# Fitting a helical minibinder to a nitroreductase

The starting design was a 76-residue minibinder that laid its second and third helices against a mostly helical patch on a nitroreductase from Dialister micraerophilus. All structures and binding effects here were evaluated by computer, and none was measured.

Target sequence: MEFEKVLENRKTVREYTNEKIPSSMVDELLNAAIRVPVGMHNDEGYAIVSISDEKILKSITEESIKSGAKKDPLYGVPLVIIACKTEKAIENLVDFDCGIIVENIHLKATELGLSSVILRGFVGHLGEKAQYLKLFGLGNDIKPVIAIGIGYAKKSDSVKPSKRNFKIIRVEG

Starting binder: MSEAEKEAVRAELNKMNLPQLEVFMDALAAEIVAAREEGDPSPEGIQRRSDDTDTALLTIKRIDEAEEEQARRQGQ

In silico complex, binder last:
């Protein structure tokens, strides 16, 4: 897919099928996650967690619903990728770098014919769940920053361009 | 893991206090990480990892319940 088509087609999707993502596509998404310009070349400041284990994702969803959530915080996605900071992170760069990481994954997912949704509310809650981090093989010094849920969109969602209201100022000669 | 096996695991977890549950979870998580790195593709290896995941999720739930119960008692 041409990059312009990726920009045209990308959108946030919140309804997904049960289809699993092939492991080769997961590898491509993870490769995109690390091909980003992080500040100060501080690769050691970040960890990328990929969760496709259906039992773990269902457990997170079930806990949220039992706690009174009216909607699945994962929207039924078969894959969650989490950008985490390590103890070596430079704090004032973290939000910018992790934003770049998840946006690169979002665009790559679109290129592969997948859909995705950036997940902020879920991440803070997960950071308080040290037991899940242990299952990932992570130390207590690894903190989730932002996540992205990825899957195949339920059929019939057409991509519709929305009018954008960004203020653009050109300083030309 | 079958529902009968899960119920047996729940029964064993209910015998543990919060410190015991945390020690058990630490050991189980280390075993899960090691088994993941080994990556045994046999049906037995796959089933073992699946069963260990089930046990870990039941343990996490039991720890959450125990912490909630402790907090409720302290709030009285």
């Amino acid at each position: 897919m041409e990059f312009e088509k990726v920009l045209e087609n990308r959108k946030t999707v919140r309804e997904y099928t049960n289809e699993k993502i092939p492991s080769s596509m997961v590898d491509e998404l993870l490769n995109a996650a690390i091909r980003v310009p992080v500040g100060m070349h501080n690769d050691e400041g970040y960890a990328i967690v990929s969760i496709s284990d259906e039992k773990i994702l269902k457990s997170i969803t079930e806990e949220s619903i039992k706690s009174g959530a009216k909607k699945d915080p994962l929207y039924g996605v078969p894959l969650v990728i989490i950008a985490c900071k390590t103890e070596k992170a430079i704090e004032n760069l973290v939000d910018f770098d992790c934003g770049i990481i998840v946006e690169n994954i979002h665009l790559k997912a679109t290129e592969l014919g997948l859909s995705s949704v950036i997940l902020r509310g879920f991440v803070g809650h997960l950071g308080e769940k040290a037991q899940y981090l242990k299952l990932f093989g992570l130390g207590n010094d690894i903190k989730p920053v932002i996540a992205i849920g990825i899957g195949y969109a339920k059929k019939s969602d057409s991509v519709k361009p929305s009018k954008r209201n960004f203020k653009i100022i050109r300083v030309e000669g | 893991m079958s529902e009968a096996e899960k119920e047996a695991v729940r029964a064993e977890l209910n015998k543990m206090n919060l410190p015991q549950l945390e020690v058990f979870m630490d050991a189980l998580a280390a075993e899960i990480v090691a088994a993941r790195e080994e990556g045994d593709p046999s049906p037995e290896g796959i089933q073992r990892r699946s069963d260990d995941t089930d046990t870990a999720l039941l343990t996490i739930k039991r720890i959450d319940e125990a912490e909630e119960e402790q907090a409720r008692r302290q709030g009285q």

On binder helix 2, Asp26 and Ala29 met target Lys134, while Ile32 and Arg36 met target Leu135. On helix 3, Ser50, Thr53, Asp54 and Leu57 lay along target Lys55, Ile56 and Ser59. Further along, binder Ile60 and Ile63 rested on target Gln131, and binder Asp64 formed a salt bridge with target Lys129.

Each new design added mutations to the best binder so far, called the baseline, and was compared with it.

## Along helices 2 and 3

The first design combined R36H, A56K and I60F. Arg36 had hydrogen-bonded to the backbone of target Leu135, which binder Ala56 only grazed, and Ile60 had rested on target Gln131 and Tyr132. The prediction, in summary, was a large setback. No reliable binding pose emerged, so any explanation is tentative, but larger side chains at 56 and 60 may have crowded the interface.

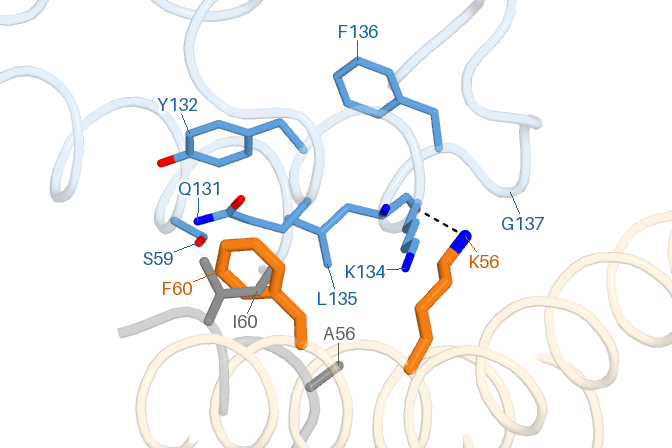
I60F and A56K near target Gln131, Tyr132 and Leu135, with old side chains in gray, new ones in orange and target residues in blue. Each close-up shows one of several predicted models, with close polar atoms joined by dashes; a bond that most other predictions lack is treated as absent in the text.

Next came E22R and A29L. Glu22 had brushed target Gln131, and Ala29 had sat against target Lys134. What the pair did, basically, was reduce predicted binding. Arg22 found no lasting partner, while Leu29 reached both Lys134 and Leu135 on the target. That added packing offered no obvious explanation for the loss.

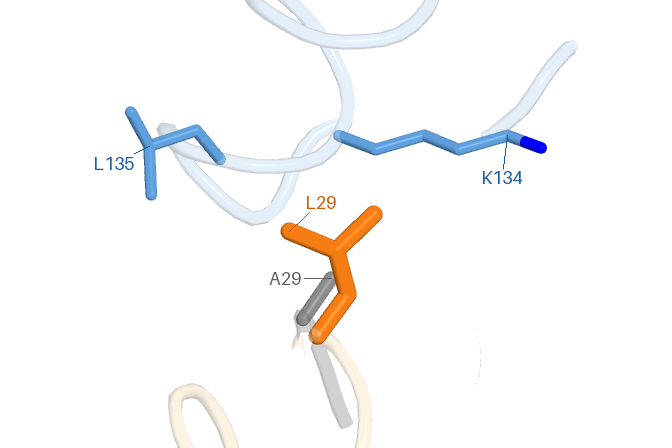
A29L beside target Lys134 and Leu135.

E38A and G45A changed residues on helices 2 and 3 that had no sustained contact with the target. When introduced into the binder, they improved modelled binding, and this design became the baseline. Neither alanine engaged the target either. Alanine favors a helix more than glycine does, so helix 3 may have become steadier, though the mutations were never tested separately.

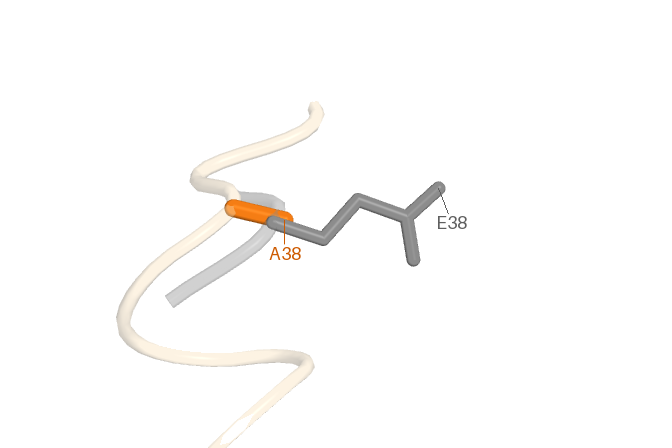
E38A, with no target residue close enough to draw.

## The middle of helix 3 and its neighbors

D54E lengthened an aspartate that had formed a salt bridge with target Lys55, and I60K put a charge where isoleucine had met target Gln131 and Tyr132. The substitutions reduced predicted affinity. Lys60 kept that packing and paired with target Glu63, but Glu54 lost the salt bridge. Elsewhere, binder Met25 and Ala56 gained packing while Ile32 and Ser50 lost contacts, suggesting a shift into a less favorable fit.

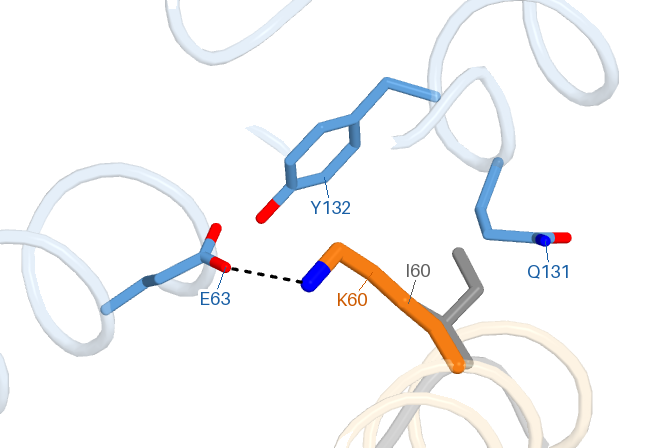
I60K among target Glu63, Gln131 and Tyr132.

T53N, L57M and I60F all fell on helix 3. Thr53 had leaned on target Lys55 and Ile56, Leu57 on target Lys55 and Ser59, and Ile60 on target Gln131 and Tyr132. The computed verdict was a severely impaired binder. It could not be placed with confidence, perhaps because successive turns of the contact face had changed shape at once.

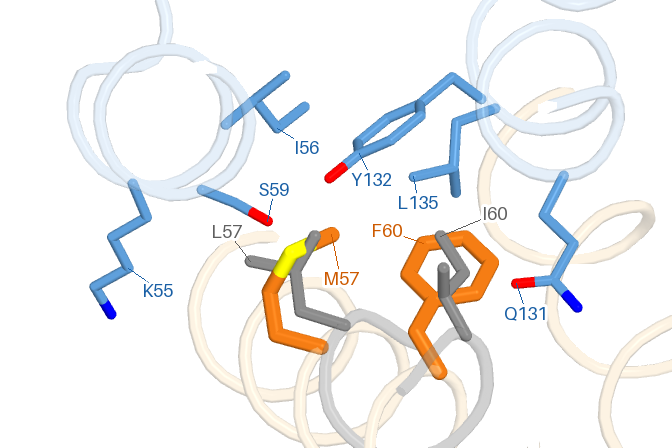
L57M and I60F near target Lys55, Ile56, Ser59, Gln131 and Tyr132.

Another design joined R36H, I60L and D64S. Arg36 had held the backbone of target Leu135, Ile60 had covered target Gln131 and Tyr132, and Asp64 had paired with target Lys129 near the like-charged target Glu63. The baseline was predicted to remain the better binder by far. Leu60 preserved its packing, but the hydrogen bond and salt bridge disappeared, and binder Ile32 came off target Leu135. Those losses probably outweighed any relief from charge repulsion.

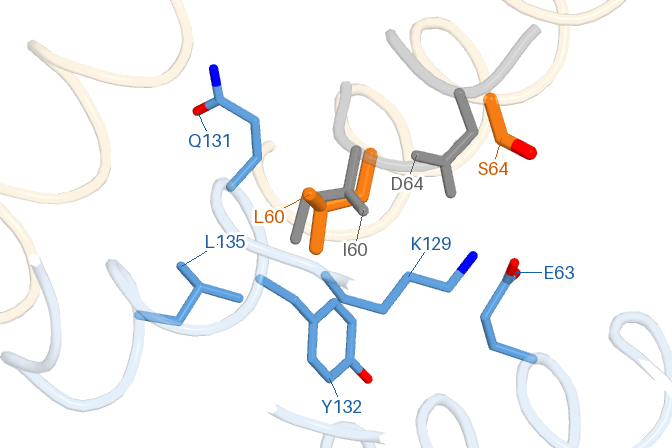
I60L and D64S with target Glu63, Lys129, Gln131 and Tyr132.

V33I enlarged a valine lying against target Gly137, while L57E replaced the leucine on target Lys55 and Ser59. In sum, this was a major setback for predicted binding, with no dependable pose. One plausible cause was the cost of stripping water from a charged glutamate in a packed position.

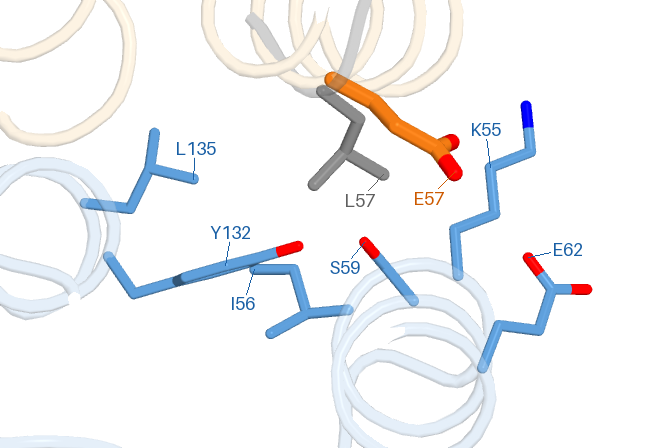
L57E near target Lys55, Ile56, Ser59 and Glu62.

## Helix 1 and the ends of helix 2

A11V, M25F and E37A arrived together. Ala11 and Glu37 had no regular partner on the target, and Met25 had only skimmed target Gln131. What these mutations did was greatly boost predicted binding, and they joined E38A and G45A in the baseline. Phe25 lay against target Gln131 and Lys134, and binder Glu67 gained a salt bridge to target Lys129. Val11 and Ala37 stayed out of steady contact. The ring may have helped by covering the carbon-rich stems of its polar neighbors, although this design did not isolate its share.

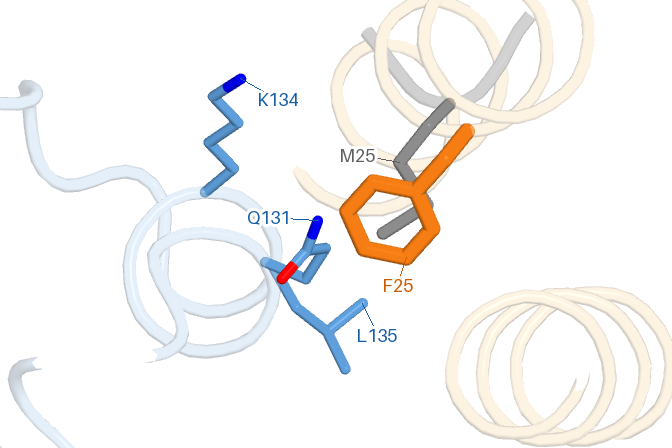
M25F beside target Gln131, Lys134 and Leu135.

## Binder Leu57 and the acidic side chains

L57E returned with D64S. In the new baseline, Leu57 touched target Lys55, Ile56 and Ser59, and Asp64 still paired with target Lys129. Once introduced, the mutations sharply impaired modelled binding. No convincing pose remained, as with the earlier L57E design, which strengthened the suspicion that charge was unwelcome at 57.

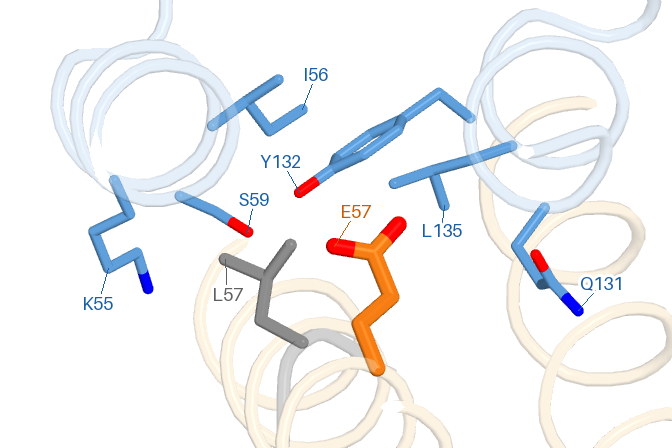
L57E laid onto the earlier design's pose, near target Lys55, Ile56 and Ser59.

R36Y, D54E and L57F replaced the arginine bonded to target Leu135, the aspartate paired with target Lys55, and the leucine against target Lys55, Ile56 and Ser59. These substitutions greatly reduced expected affinity and left the binder's placement uncertain. Phenylalanine is hydrophobic too, but its rigid ring may not have suited leucine's space, and the other changes could also have contributed.

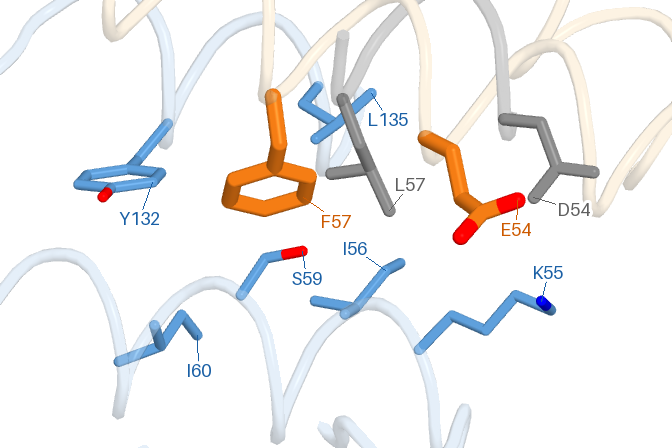
L57F and D54E near the target's Lys55, Ile56, Ser59 and Ile60.

L57M and E67I altered that same leucine and the glutamate paired with target Lys129. The computed verdict on this variant was an impaired binder. Met57 kept leucine's partners, but Ile67 made no steady contact, and binder Phe25 slipped off target Lys134. The missing salt bridge was a likely contributor, though methionine's flexibility might have carried a cost as well.

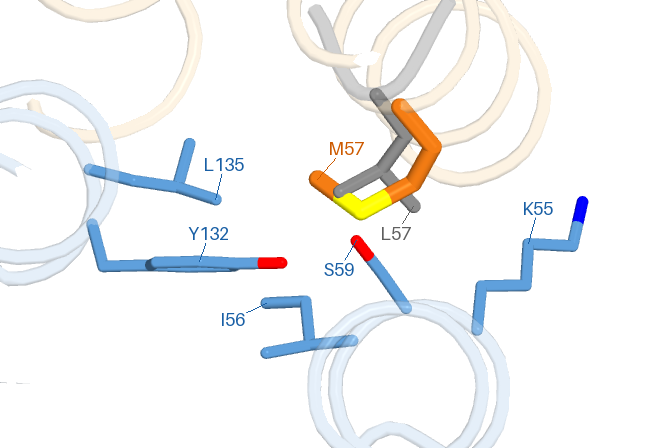
L57M alongside target Lys55, Ile56 and Ser59.

## Facing target Lys134 and Lys55

D26S and A29Q changed residues that had flanked target Lys134, and I60V shortened the side chain on target Gln131 and Tyr132. Against this design, the baseline was expected to bind far better. The variant had no trustworthy pose to inspect. Serine could not supply aspartate's charge, and valine may have left a gap in the packing.

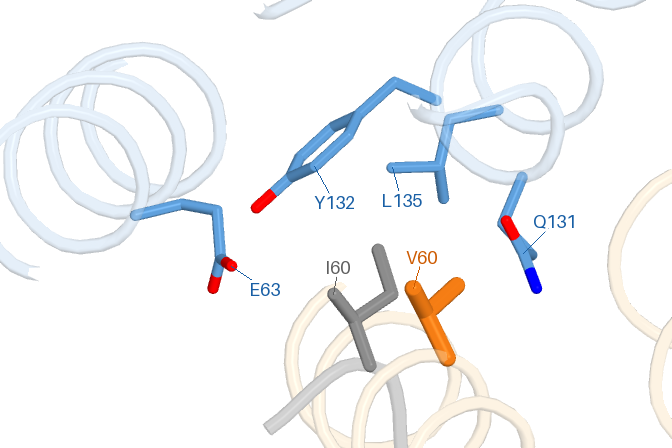
I60V near target Glu63, Gln131, Tyr132 and Leu135.

The next design carried V33I, S50Q and D54E. Val33 had touched target Gly137, while Ser50 and Asp54 had held target Lys55 through hydrogen bonds and a salt bridge. The predicted result amounted to a setback. Ile33 and Glu54 retained their predecessors' contacts, but Gln50 let go of the target, making the lost hydrogen bonds the most visible explanation.

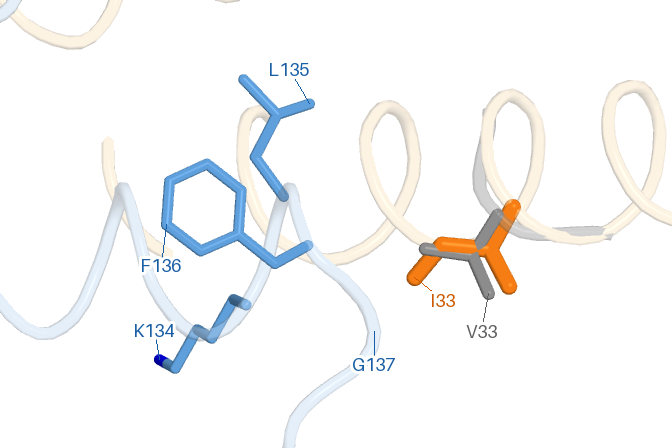
V33I beside target Lys134, Leu135, Phe136 and Gly137.

D26A and A29G trimmed the aspartate that had formed a salt bridge with target Lys134 and the alanine resting against that lysine. Their effect, basically, was to cut predicted binding steeply. Neither replacement kept a steady contact. The binder had probably lost an important hold on the lysine, and glycine may also have loosened helix 2.

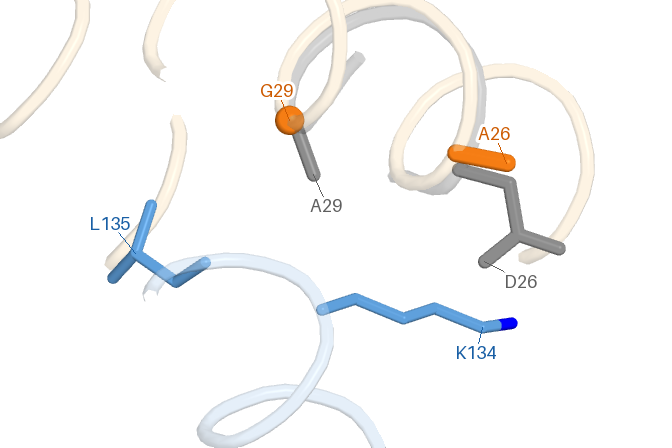
D26A and A29G opposite target Lys134 and Leu135.

## Around target Gln131 and Leu135

F25Y, S50Q and A56L followed. Phe25 had covered target Gln131 and Lys134, Ser50 had hydrogen-bonded to target Lys55, and Ala56 had just reached target Leu135. When placed in the binder, the mutations badly impaired computed binding, and no clear pose was found. Tyrosine's hydroxyl or the extra bulk at 50 and 56 could have disturbed the fit.

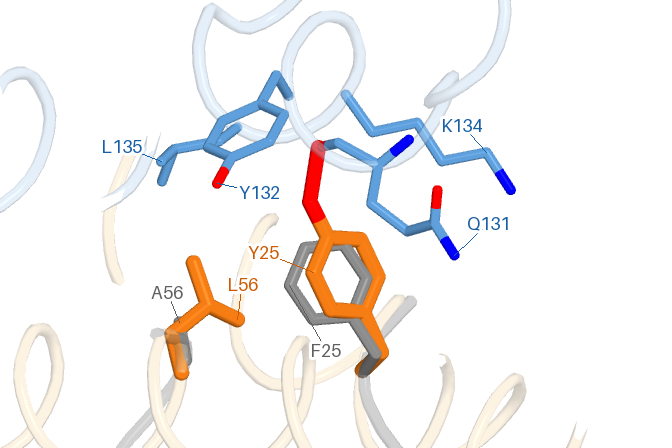
F25Y and A56L with target Gln131, Tyr132, Lys134 and Leu135.

F25L removed the ring lying on target Gln131 and Lys134, and D64S removed a charge paired with target Lys129. The substitutions lowered predicted affinity by a wide margin. Leu25 reached only target Gln131, and binder Ile32 lost its packing on target Leu135. Ser64 hydrogen-bonded to target Glu63, which apparently did not make up for the missing packing and salt bridge.

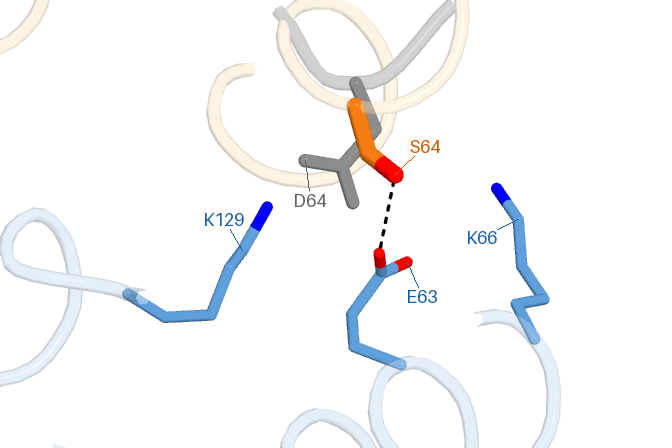
D64S near target Glu63, Lys66 and Lys129.

I32L and A56I were combined with K61M. Ile32 had pressed against target Leu135, Ala56 had lightly touched it, and Lys61 had formed a salt bridge with target Glu62. The verdict was a much weaker predicted binder. Binder Ile56 now lay against target Leu135, but Leu32 scarcely reached it. Met61 merely brushed target Lys66, and Ala29 lost contact with target Lys134. The bulk at 56 may have nudged helix 2 away, compounding the loss of the salt bridge.

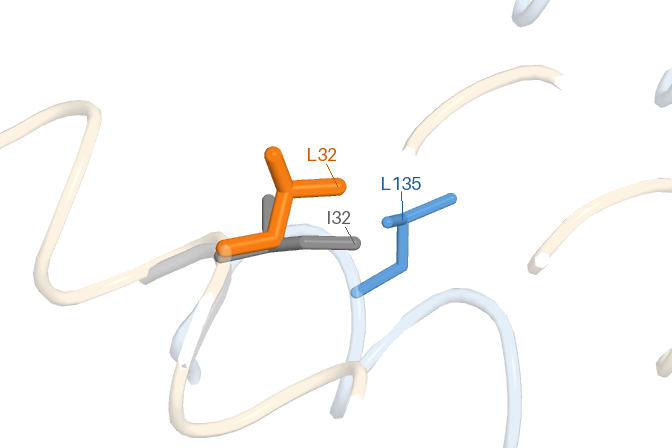
I32L next to target Leu135.

## The whole interface

The best design overall carried A11V, M25F, E37A, E38A and G45A. It was predicted to bind far better than the start, with a confidently modelled interface.

Final binder: MSEAEKEAVRVELNKMNLPQLEVFFDALAAEIVAARAAGDPSPEAIQRRSDDTDTALLTIKRIDEAEEEQARRQGQ

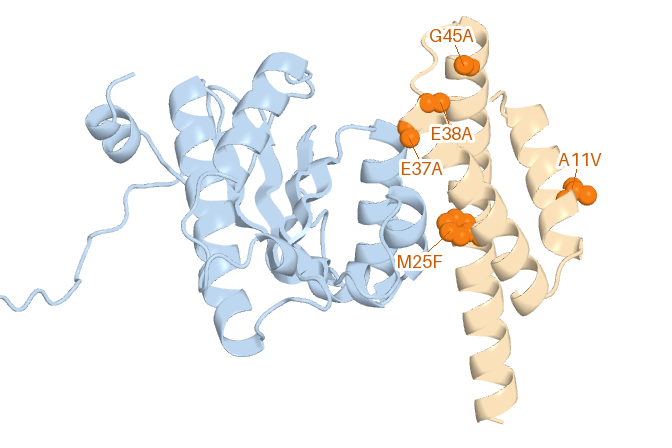
The final complex, with the target in pale blue, the binder in pale orange and side chains that differ from the start as orange spheres.

Because mutations always came in groups, the preferences of individual positions are inferences. On binder helix 2, the predictions favored phenylalanine at 25, aspartate at 26 and a small alanine at 29, gathered around target Lys134. They also favored keeping isoleucine at 32 against target Leu135, valine at 33 against target Gly137, and a long hydrogen-bond donor, arginine, at 36.

On helix 3, they favored a branched, hydrophobic center of Leu57 and Ile60, with a small Ala56 beside it. Around that center belonged polar side chains matched to the target's charges: Ser50 and Asp54 for target Lys55, Lys61 for target Glu62, and Asp64 and Glu67 for target Lys129.

The predictions argued against adding charge or changing shape at 57 and 60, adding bulk at 29 or 56, and trading away salt bridges and hydrogen bonds. The designs they rewarded left the established contact residues in place, added alanines away from the interface and, in the best case, set an aromatic ring where the binder had hardly touched the target.